The site on this target, a Complex 1 LYR protein domain-containing protein from Penicillium, poses a problem of mixed chemistry. Its largely helical surface sets exposed hydrophobic side chains among arginines and acidic residues, so a binder must cover nonpolar patches while accommodating charges of both signs.

Target sequence: MARLSGLQRDVLSLYRKCLREIRKKPTESRPNFKAHARAEFQKHLSVNKKDFSAVEYLLRKGHRQLEMYASPGIRNIR

Starting binder, a 120-residue nanobody: QLQLVESGGGLVQAGGSMRLSCAASGTSGIYGMGWHRQAPGKQRELVARIFTHTKLLDDSVKGRFTISRDNTKNTVYLQMNSLKVEDTAVYYCAAERLLGGSDGKEKEYWGQGTQVTVSS

This is the structural model for those sequences.
Amino acid sequence: MARLSGLQRDVLSLYRKCLREIRKKPTESRPNFKAHARAEFQKHLSVNKKDFSAVEYLLRKGHRQLEMYASPGIRNIR
Amino acid sequence: QLQLVESGGGLVQAGGSMRLSCAASGTSGIYGMGWHRQAPGKQRELVARIFTHTKLLDDSVKGRFTISRDNTKNTVYLQMNSLKVEDTAVYYCAAERLLGGSDGKEKEYWGQGTQVTVSS
């Protein structure tokens, strides 16, 4: 792919922000957070870009996931 | 703490055009902004939403409406062209904060609504 779509750019931006927050988590739990983040953002790769409701839902859900990763009280995830 | 102010609504003839504006005041850090509408006797429906690089438009308005955003003013615009009577509704601006962070606080903020009436 020679050029990223707007959706692809928004997804990658969310993913990069998630990884930044995960670096702040305890070292022992970081792999769990990374696996969770990767699995969640893989769903955006398969979404039908023309499906208005699905795209809107996934982008908003991704933002809520970023909020979860940014929460200092959440120290591990399974 | 986040206030959304809509403007631009009113009466217009079918086939006409109208531009809605929604300015967010207060703190920065807005992730996505958009427009919903509620026609008489119907459920509120999402019309358009804009993120940093993604613009979403409902199929019913695709090709006629355009959404855009001025991040320096935290303002979203809905340009409505080729208006139809069935576009008559109260249009609500909505915004979601980036990293809202607080327990119990609203995830999404709404304006008061602006009436758009399309006459035949």

Every structure and binding outcome described here is computed, and none is measured. Residues are numbered sequentially along each chain, not by an antibody scheme. All substitutions are in the binder, and each variant is built on the best design so far.

## Variant 1: D58F/L99F

Following D58F/L99F, the binder is predicted to bind more weakly than the starting design, which is retained. Originally, binder Asp58 in CDR2 rests against target Phe52, and Leu99 in CDR3 against target Leu66 and Glu67. The variant has no reliable pose, so the loss cannot be traced to either phenylalanine.

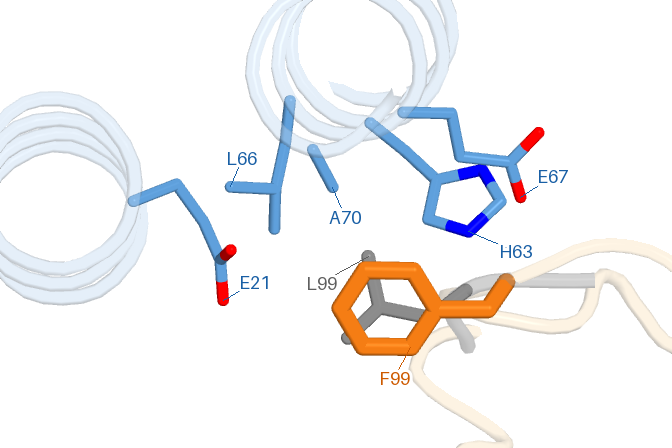
L99F near target His63, Leu66 and Glu67, with the old side chain in gray, the new one in orange and target residues in blue. Here and below, any dashes link polar atoms that lie close in one sampled model; only those that persist from model to model count as bonds in the text.

## Variant 2: L56Y/G100D

Predicted affinity for L56Y/G100D is compromised, and the starting design stays. Binder Leu56 lies against target Phe52, Val55 and Glu56, while the backbone of binder Gly100 hydrogen-bonds to target Glu67. The new contacts are uncertain, but tyrosine may crowd the first patch, and aspartate may be repelled by target Glu67.

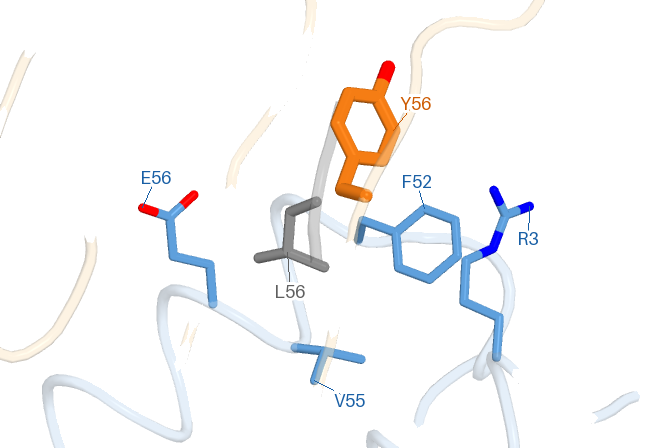
L56Y beside target Phe52, Val55 and Glu56.

## Variant 3: F51W/L99I

With F51W/L99I, the binder is expected to rank below the starting design, and neither substitution is kept. Binder Phe51 in CDR2 covers target Leu59 and Arg60. Tryptophan enlarges that ring, while isoleucine reshapes the side chain facing target Leu66 and Glu67. Without a dependable model of the complex, either could be responsible.

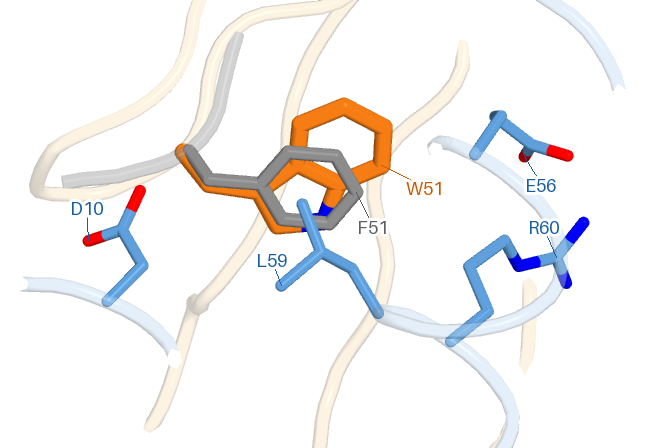
F51W laid onto the earlier design's pose, near target Glu56, Leu59 and Arg60.

## Variant 4: F51W/E96L

F51W/E96L renders the binder about as potent in predicted binding as the starting design, which remains the best so far. Binder Trp51 contacts target Glu56 and Leu59, where phenylalanine meets Leu59 and Arg60. Binder Glu96 in CDR3 forms a salt bridge with target Arg60 and touches His63, but lies near the like-charged Glu67. Its replacement, Leu96, makes nonpolar contact with target Arg60, which gains a salt bridge to binder Glu106.

Meanwhile, binder Tyr31 loses target Leu14, and binder Arg49 loses its packing against target Glu56 and Arg60. The gains and losses may roughly cancel.

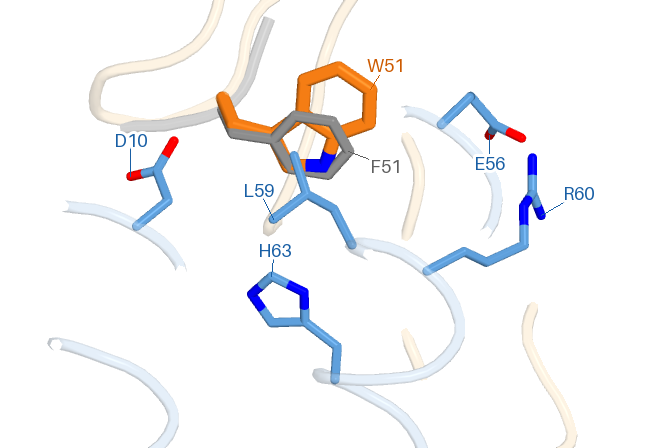
F51W among target Glu56, Leu59, Arg60 and His63.

## Variant 5: L57Y/E96L

Computationally, the binder carrying L57Y/E96L binds far more favorably than the starting design, and both substitutions are carried forward. Binder residue 57 only grazes target Phe52, whether leucine or tyrosine. Binder Leu96 again trades a salt bridge for packing against target Arg60 and removes a negative charge near target Glu67.

Nearby, binder Tyr31 gains target Arg60 and loses Leu14, and binder Leu98 gains target Arg64 and Glu67. Binder Arg49 stops packing against target Arg60, and binder Arg97 loses its backbone hydrogen bond to target His63. Relief of repulsion and closer CDR3 packing plausibly help. F51W may have offset such a benefit in variant 4, although E96L is not tested alone.

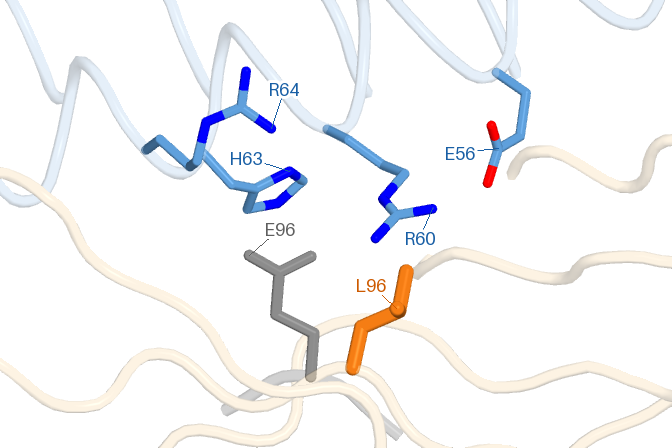
E96L near target Arg60, His63 and Arg64.

## Variant 6: L56F/L98I

L56F/L98I, compared with the best design so far, produces much looser predicted binding and is set aside. Both leucines are well seated beforehand, Leu56 on target Phe52, Val55 and Glu56, and Leu98 on target His63, Arg64 and Glu67. The variant cannot be placed with confidence. Since both replacements are hydrophobic, shape probably matters at one or both positions.

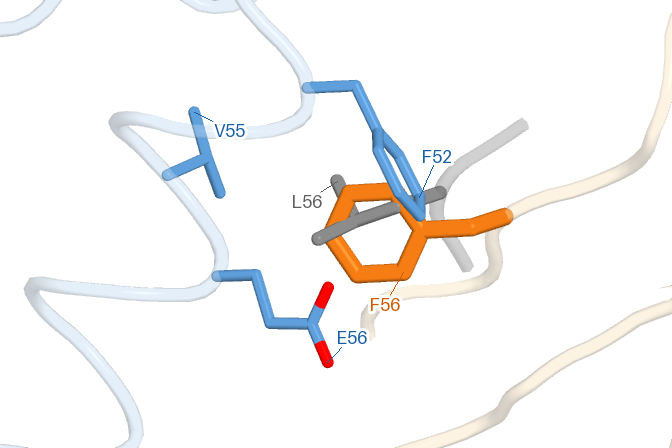
L56F beside target Phe52, Val55 and Glu56.

## Variant 7: R49T/F51T

Following R49T/F51T, the binder is predicted to bind far more weakly than variant 5, which stays. Binder Arg49 forms a salt bridge with target Glu56, and binder Phe51 spans target Glu56, Leu59 and Arg60. No trustworthy pose emerges, but short, neutral threonines would be expected to forfeit both the charge pair and the aromatic cover.

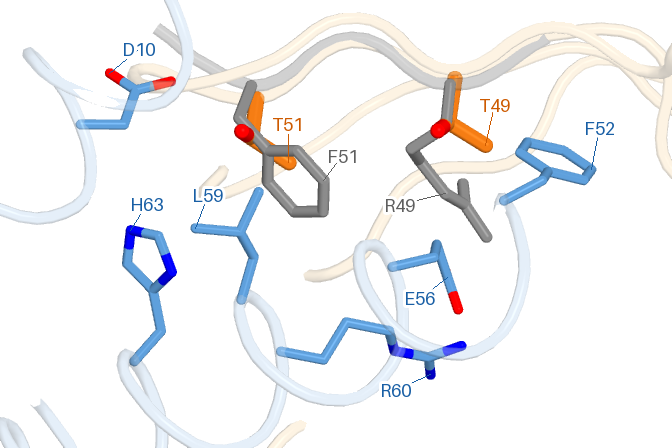
R49T/F51T laid onto the earlier design's pose, near target Glu56, Leu59 and Arg60.

## Variant 8: T54S/D103G

Predicted affinity for T54S/D103G is improved, making this the best design so far. Like the threonine it replaces, binder Ser54 hydrogen-bonds to the backbone of target Gly6 and engages target Asp10 through both backbone and side chain. Threonine's packing against target Leu7 and Leu59 is lost, as is a side-chain hydrogen bond from binder His53 to target Asp10.

Binder Asp103 has no persistent contact, and Gly103 only brushes target Met68. These contacts do not explain the gain, though glycine may let CDR3 settle more easily.

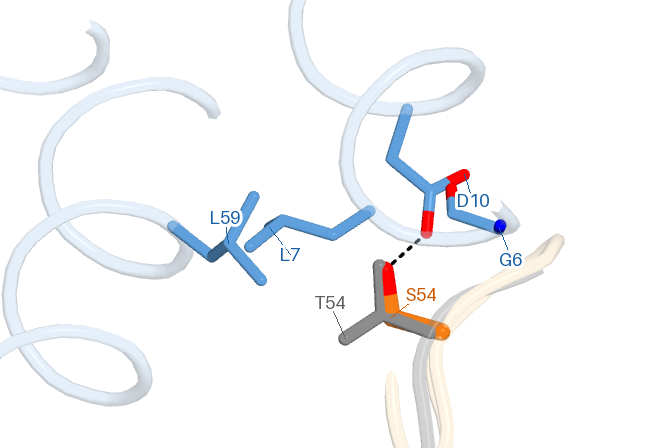
T54S beside target Gly6, Leu7, Asp10 and Leu59.

## Variant 9: F51A/L56I

With F51A/L56I, the binder is expected to rank far below variant 8, and the pair is dropped. Alanine removes the ring covering target Glu56, Leu59 and Arg60, while isoleucine moves the branch point of the side chain facing target Phe52 and Val55. Poorer hydrophobic packing is a reasonable inference, though the resulting pose is uncertain.

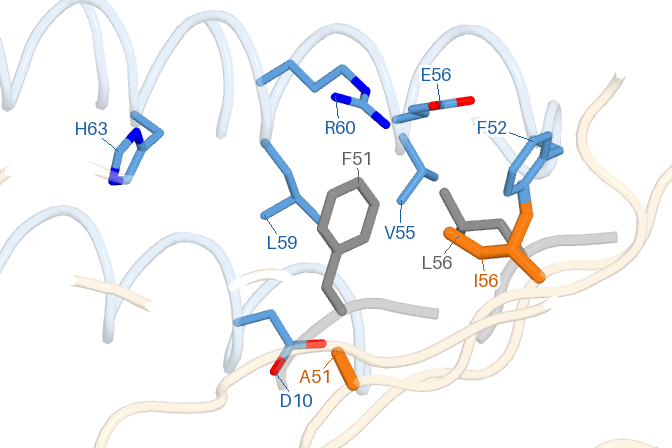
F51A/L56I near target Phe52, Val55, Glu56, Leu59 and Arg60.

## Variant 10: S54K/D58M

S54K/D58M renders the binder far less potent in predicted binding, so variant 8 stands. Lysine replaces the small hydroxyl side chain bonded to target Gly6 and Asp10, and methionine replaces the aspartate against target Phe52. No reliable complex results. Although lysine complements the charge of target Asp10, it may be too long for this position.

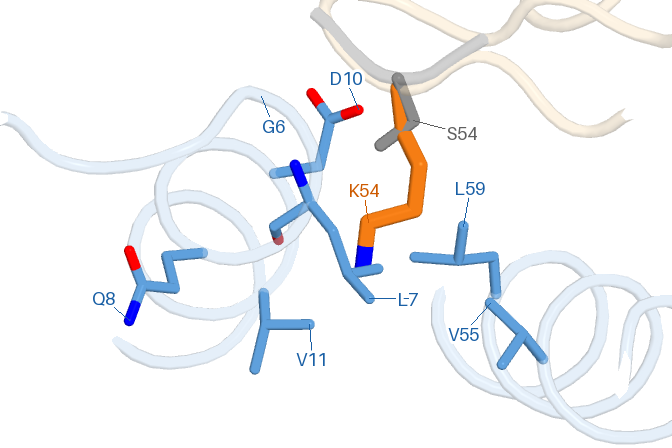
S54K laid onto the earlier design's pose, near target Gly6, Leu7 and Asp10.

## Variant 11: Y31F/E106D

Computationally, the binder carrying Y31F/E106D compares very unfavorably with the best design so far and is not kept. Binder Tyr31 in CDR1 lies against target Arg60 and His63, and binder Glu106 forms salt bridges with target Arg60 and Arg64. Both substitutions are conservative, yet the pose becomes uncertain. Aspartate may fall short of the arginines, or the tyrosine hydroxyl may have a role that the contacts do not reveal.

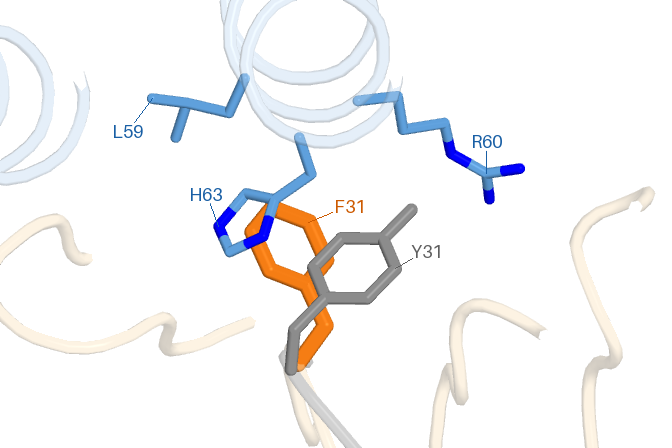
Y31F beside target Leu59, Arg60 and His63.

## Variant 12: Y57F/D58V

Y57F/D58V produces looser modelled binding than variant 8, which is retained. Before and after, binder residue 57 skims target Phe52 and binder residue 58 packs against it. The contacts leave the decline unexplained, but making this pair more hydrophobic brings no predicted benefit.

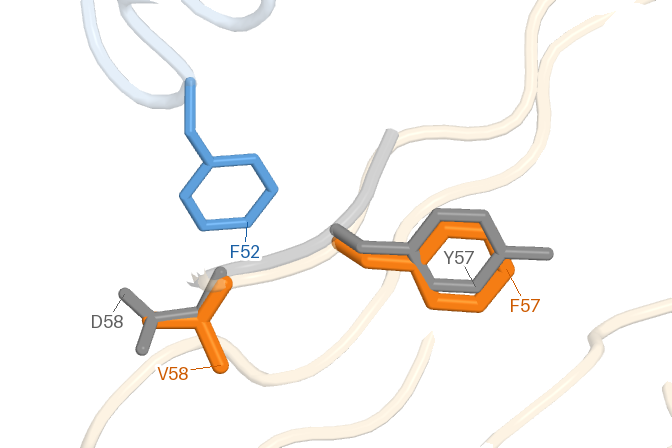
Y57F/D58V beside target Phe52.

## Variant 13: R49Y/G104Q

Following R49Y/G104Q, the binder is predicted to bind far more weakly than the best design so far, and the pair is discarded. The pose changes. Binder Tyr49 lies against target Met68, whereas arginine pairs with target Glu56. Binder Gln104 grazes target Arg60, whereas glycine lightly touches target Arg64, Glu67 and Met68. Losing the salt bridge or enlarging the glycine could each unsettle the earlier orientation.

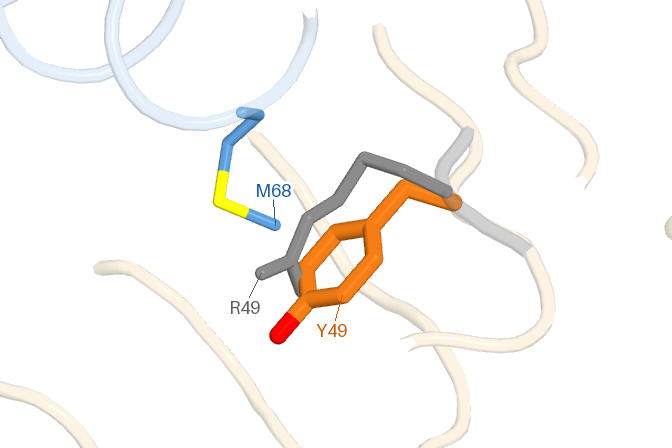
R49Y beside target Met68, with the old binder laid onto the new pose.

## Variant 14: G101D/G104T

Predicted affinity for G101D/G104T is severely compromised, leaving variant 8 in place. Binder Gly101 lightly touches target Glu67, while Asp101 makes no lasting contact. Binder Thr104 packs against target Met68, which glycine only brushes. That firmer contact may be outweighed by restricted loop geometry or by added negative charge near target Glu67.

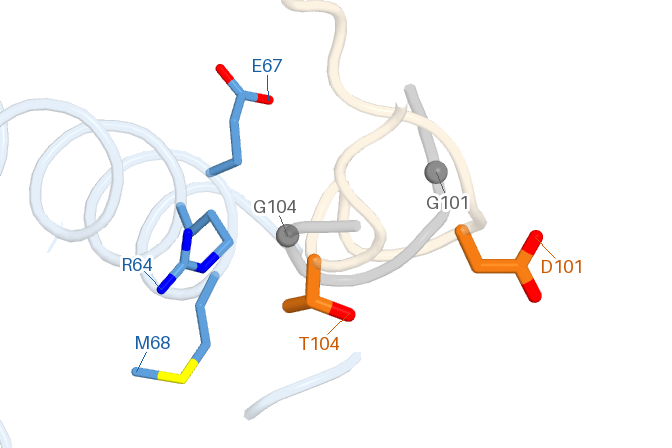
G101D/G104T near target Arg64, Glu67 and Met68.

## Variant 15: S54G/G101T

With S54G/G101T, the binder is expected to rank far below the best design so far, and neither substitution is adopted. Glycine removes the hydroxyl that bonds to target Gly6 and Asp10, while threonine adds a branched side chain where CDR3 skims target Glu67. Either could account for the loss, and the pose is too uncertain to distinguish them.

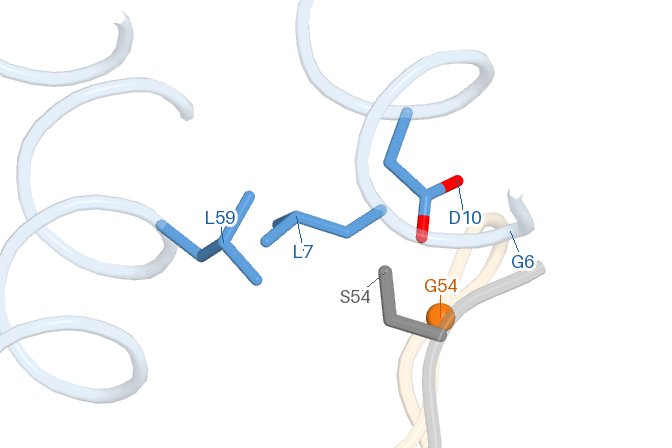
S54G laid onto the earlier design's pose, near target Gly6, Leu7 and Asp10.

## Variant 16: S54F/Y57M

S54F/Y57M renders the binder much less potent in predicted binding than variant 8, which stays. Phenylalanine cannot reproduce serine's side-chain hydrogen bonds to target Gly6 and Asp10, and methionine replaces a tyrosine in marginal contact with target Phe52. No dependable pose results. Together with the lysine and glycine variants, this suggests that binder position 54 suits a small hydroxyl side chain, although each includes a second substitution.

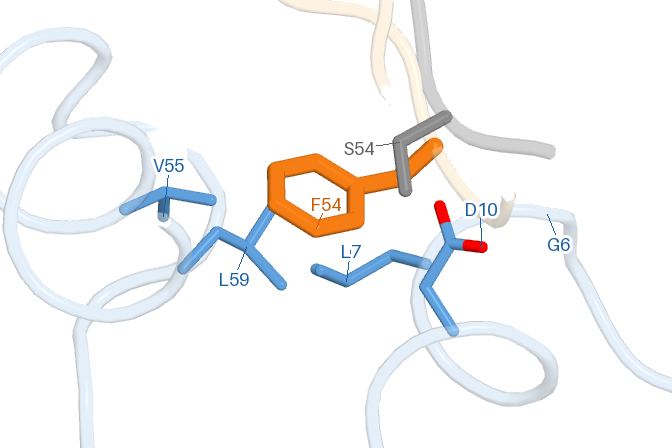
S54F laid onto the earlier design's pose, near target Gly6, Asp10 and Leu59.

## Variant 17: R49G/L98F

Computationally, the binder carrying R49G/L98F binds far less favorably than the best design so far and is set aside. Glycine cannot form the salt bridge to target Glu56, and phenylalanine may fit poorly where leucine lies along target His63, Arg64 and Glu67. The new contacts cannot be assigned reliably.

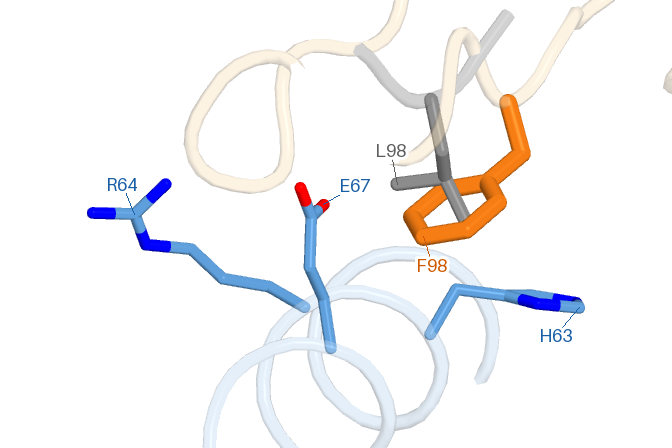
L98F beside target His63, Arg64 and Glu67.

## Variant 18: G103I/G104E

G103I/G104E, compared with variant 8, produces much looser predicted binding and is not carried forward. Both binder glycines brush target Met68, with Gly104 also skimming target Arg64 and Glu67. Neither replacement holds a steady contact. This stretch of CDR3 may rely on the small size and backbone freedom of glycine.

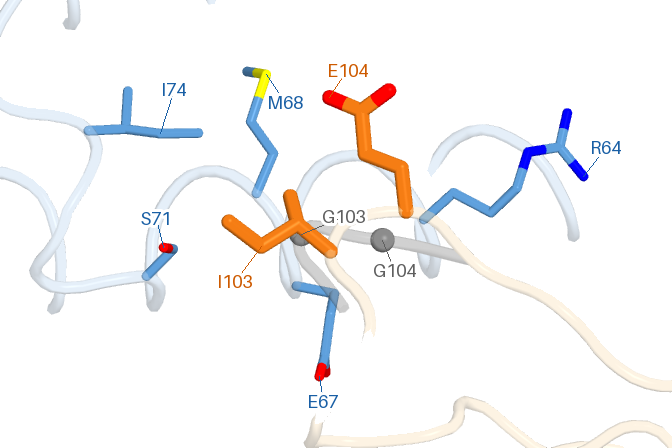
G103I/G104E near target Arg64, Glu67 and Met68.

## What the predictions favor

The best design overall is variant 8, which carries T54S/L57Y/E96L/D103G relative to the start. It ranks far above the start in predicted binding, and its interface is modelled with confidence.

Final sequence: QLQLVESGGGLVQAGGSMRLSCAASGTSGIYGMGWHRQAPGKQRELVARIFTHSKLYDDSVKGRFTISRDNTKNTVYLQMNSLKVEDTAVYYCAALRLLGGSGGKEKEYWGQGTQVTVSS

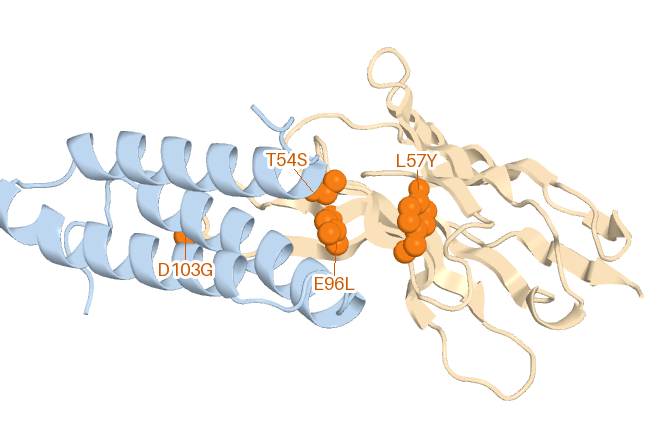
The final complex, with the target in pale blue, the binder in pale orange and the side chains that differ from the start as orange spheres.

In CDR2, the predictions favor Arg49 paired with target Glu56, phenylalanine at 51 over target Leu59 and Arg60, and leucine at 56 against target Phe52 and Val55. Binder Asp58 and framework Leu46 also cover target Phe52. Binder His53 and a small hydroxyl residue at 54 supply hydrogen bonds around target Gly6, Arg9 and Asp10.

Along the target helix from Arg60 to Glu67, the favored arrangement combines packing by binder Tyr31, Leu96 and Leu98 with salt bridges from binder Glu106 and Glu108. Glycines at binder positions 101, 103 and 104 appear to suit the loop beside this helix.

The predictions disfavor removing binder Arg49 or the hydroxyl at 54, shrinking Phe51, reshaping Leu56 or Leu98, making position 58 hydrophobic, enlarging the CDR3 glycines, and placing acidic side chains near target Glu67. Because every variant changes two residues, each single-position preference remains an inference.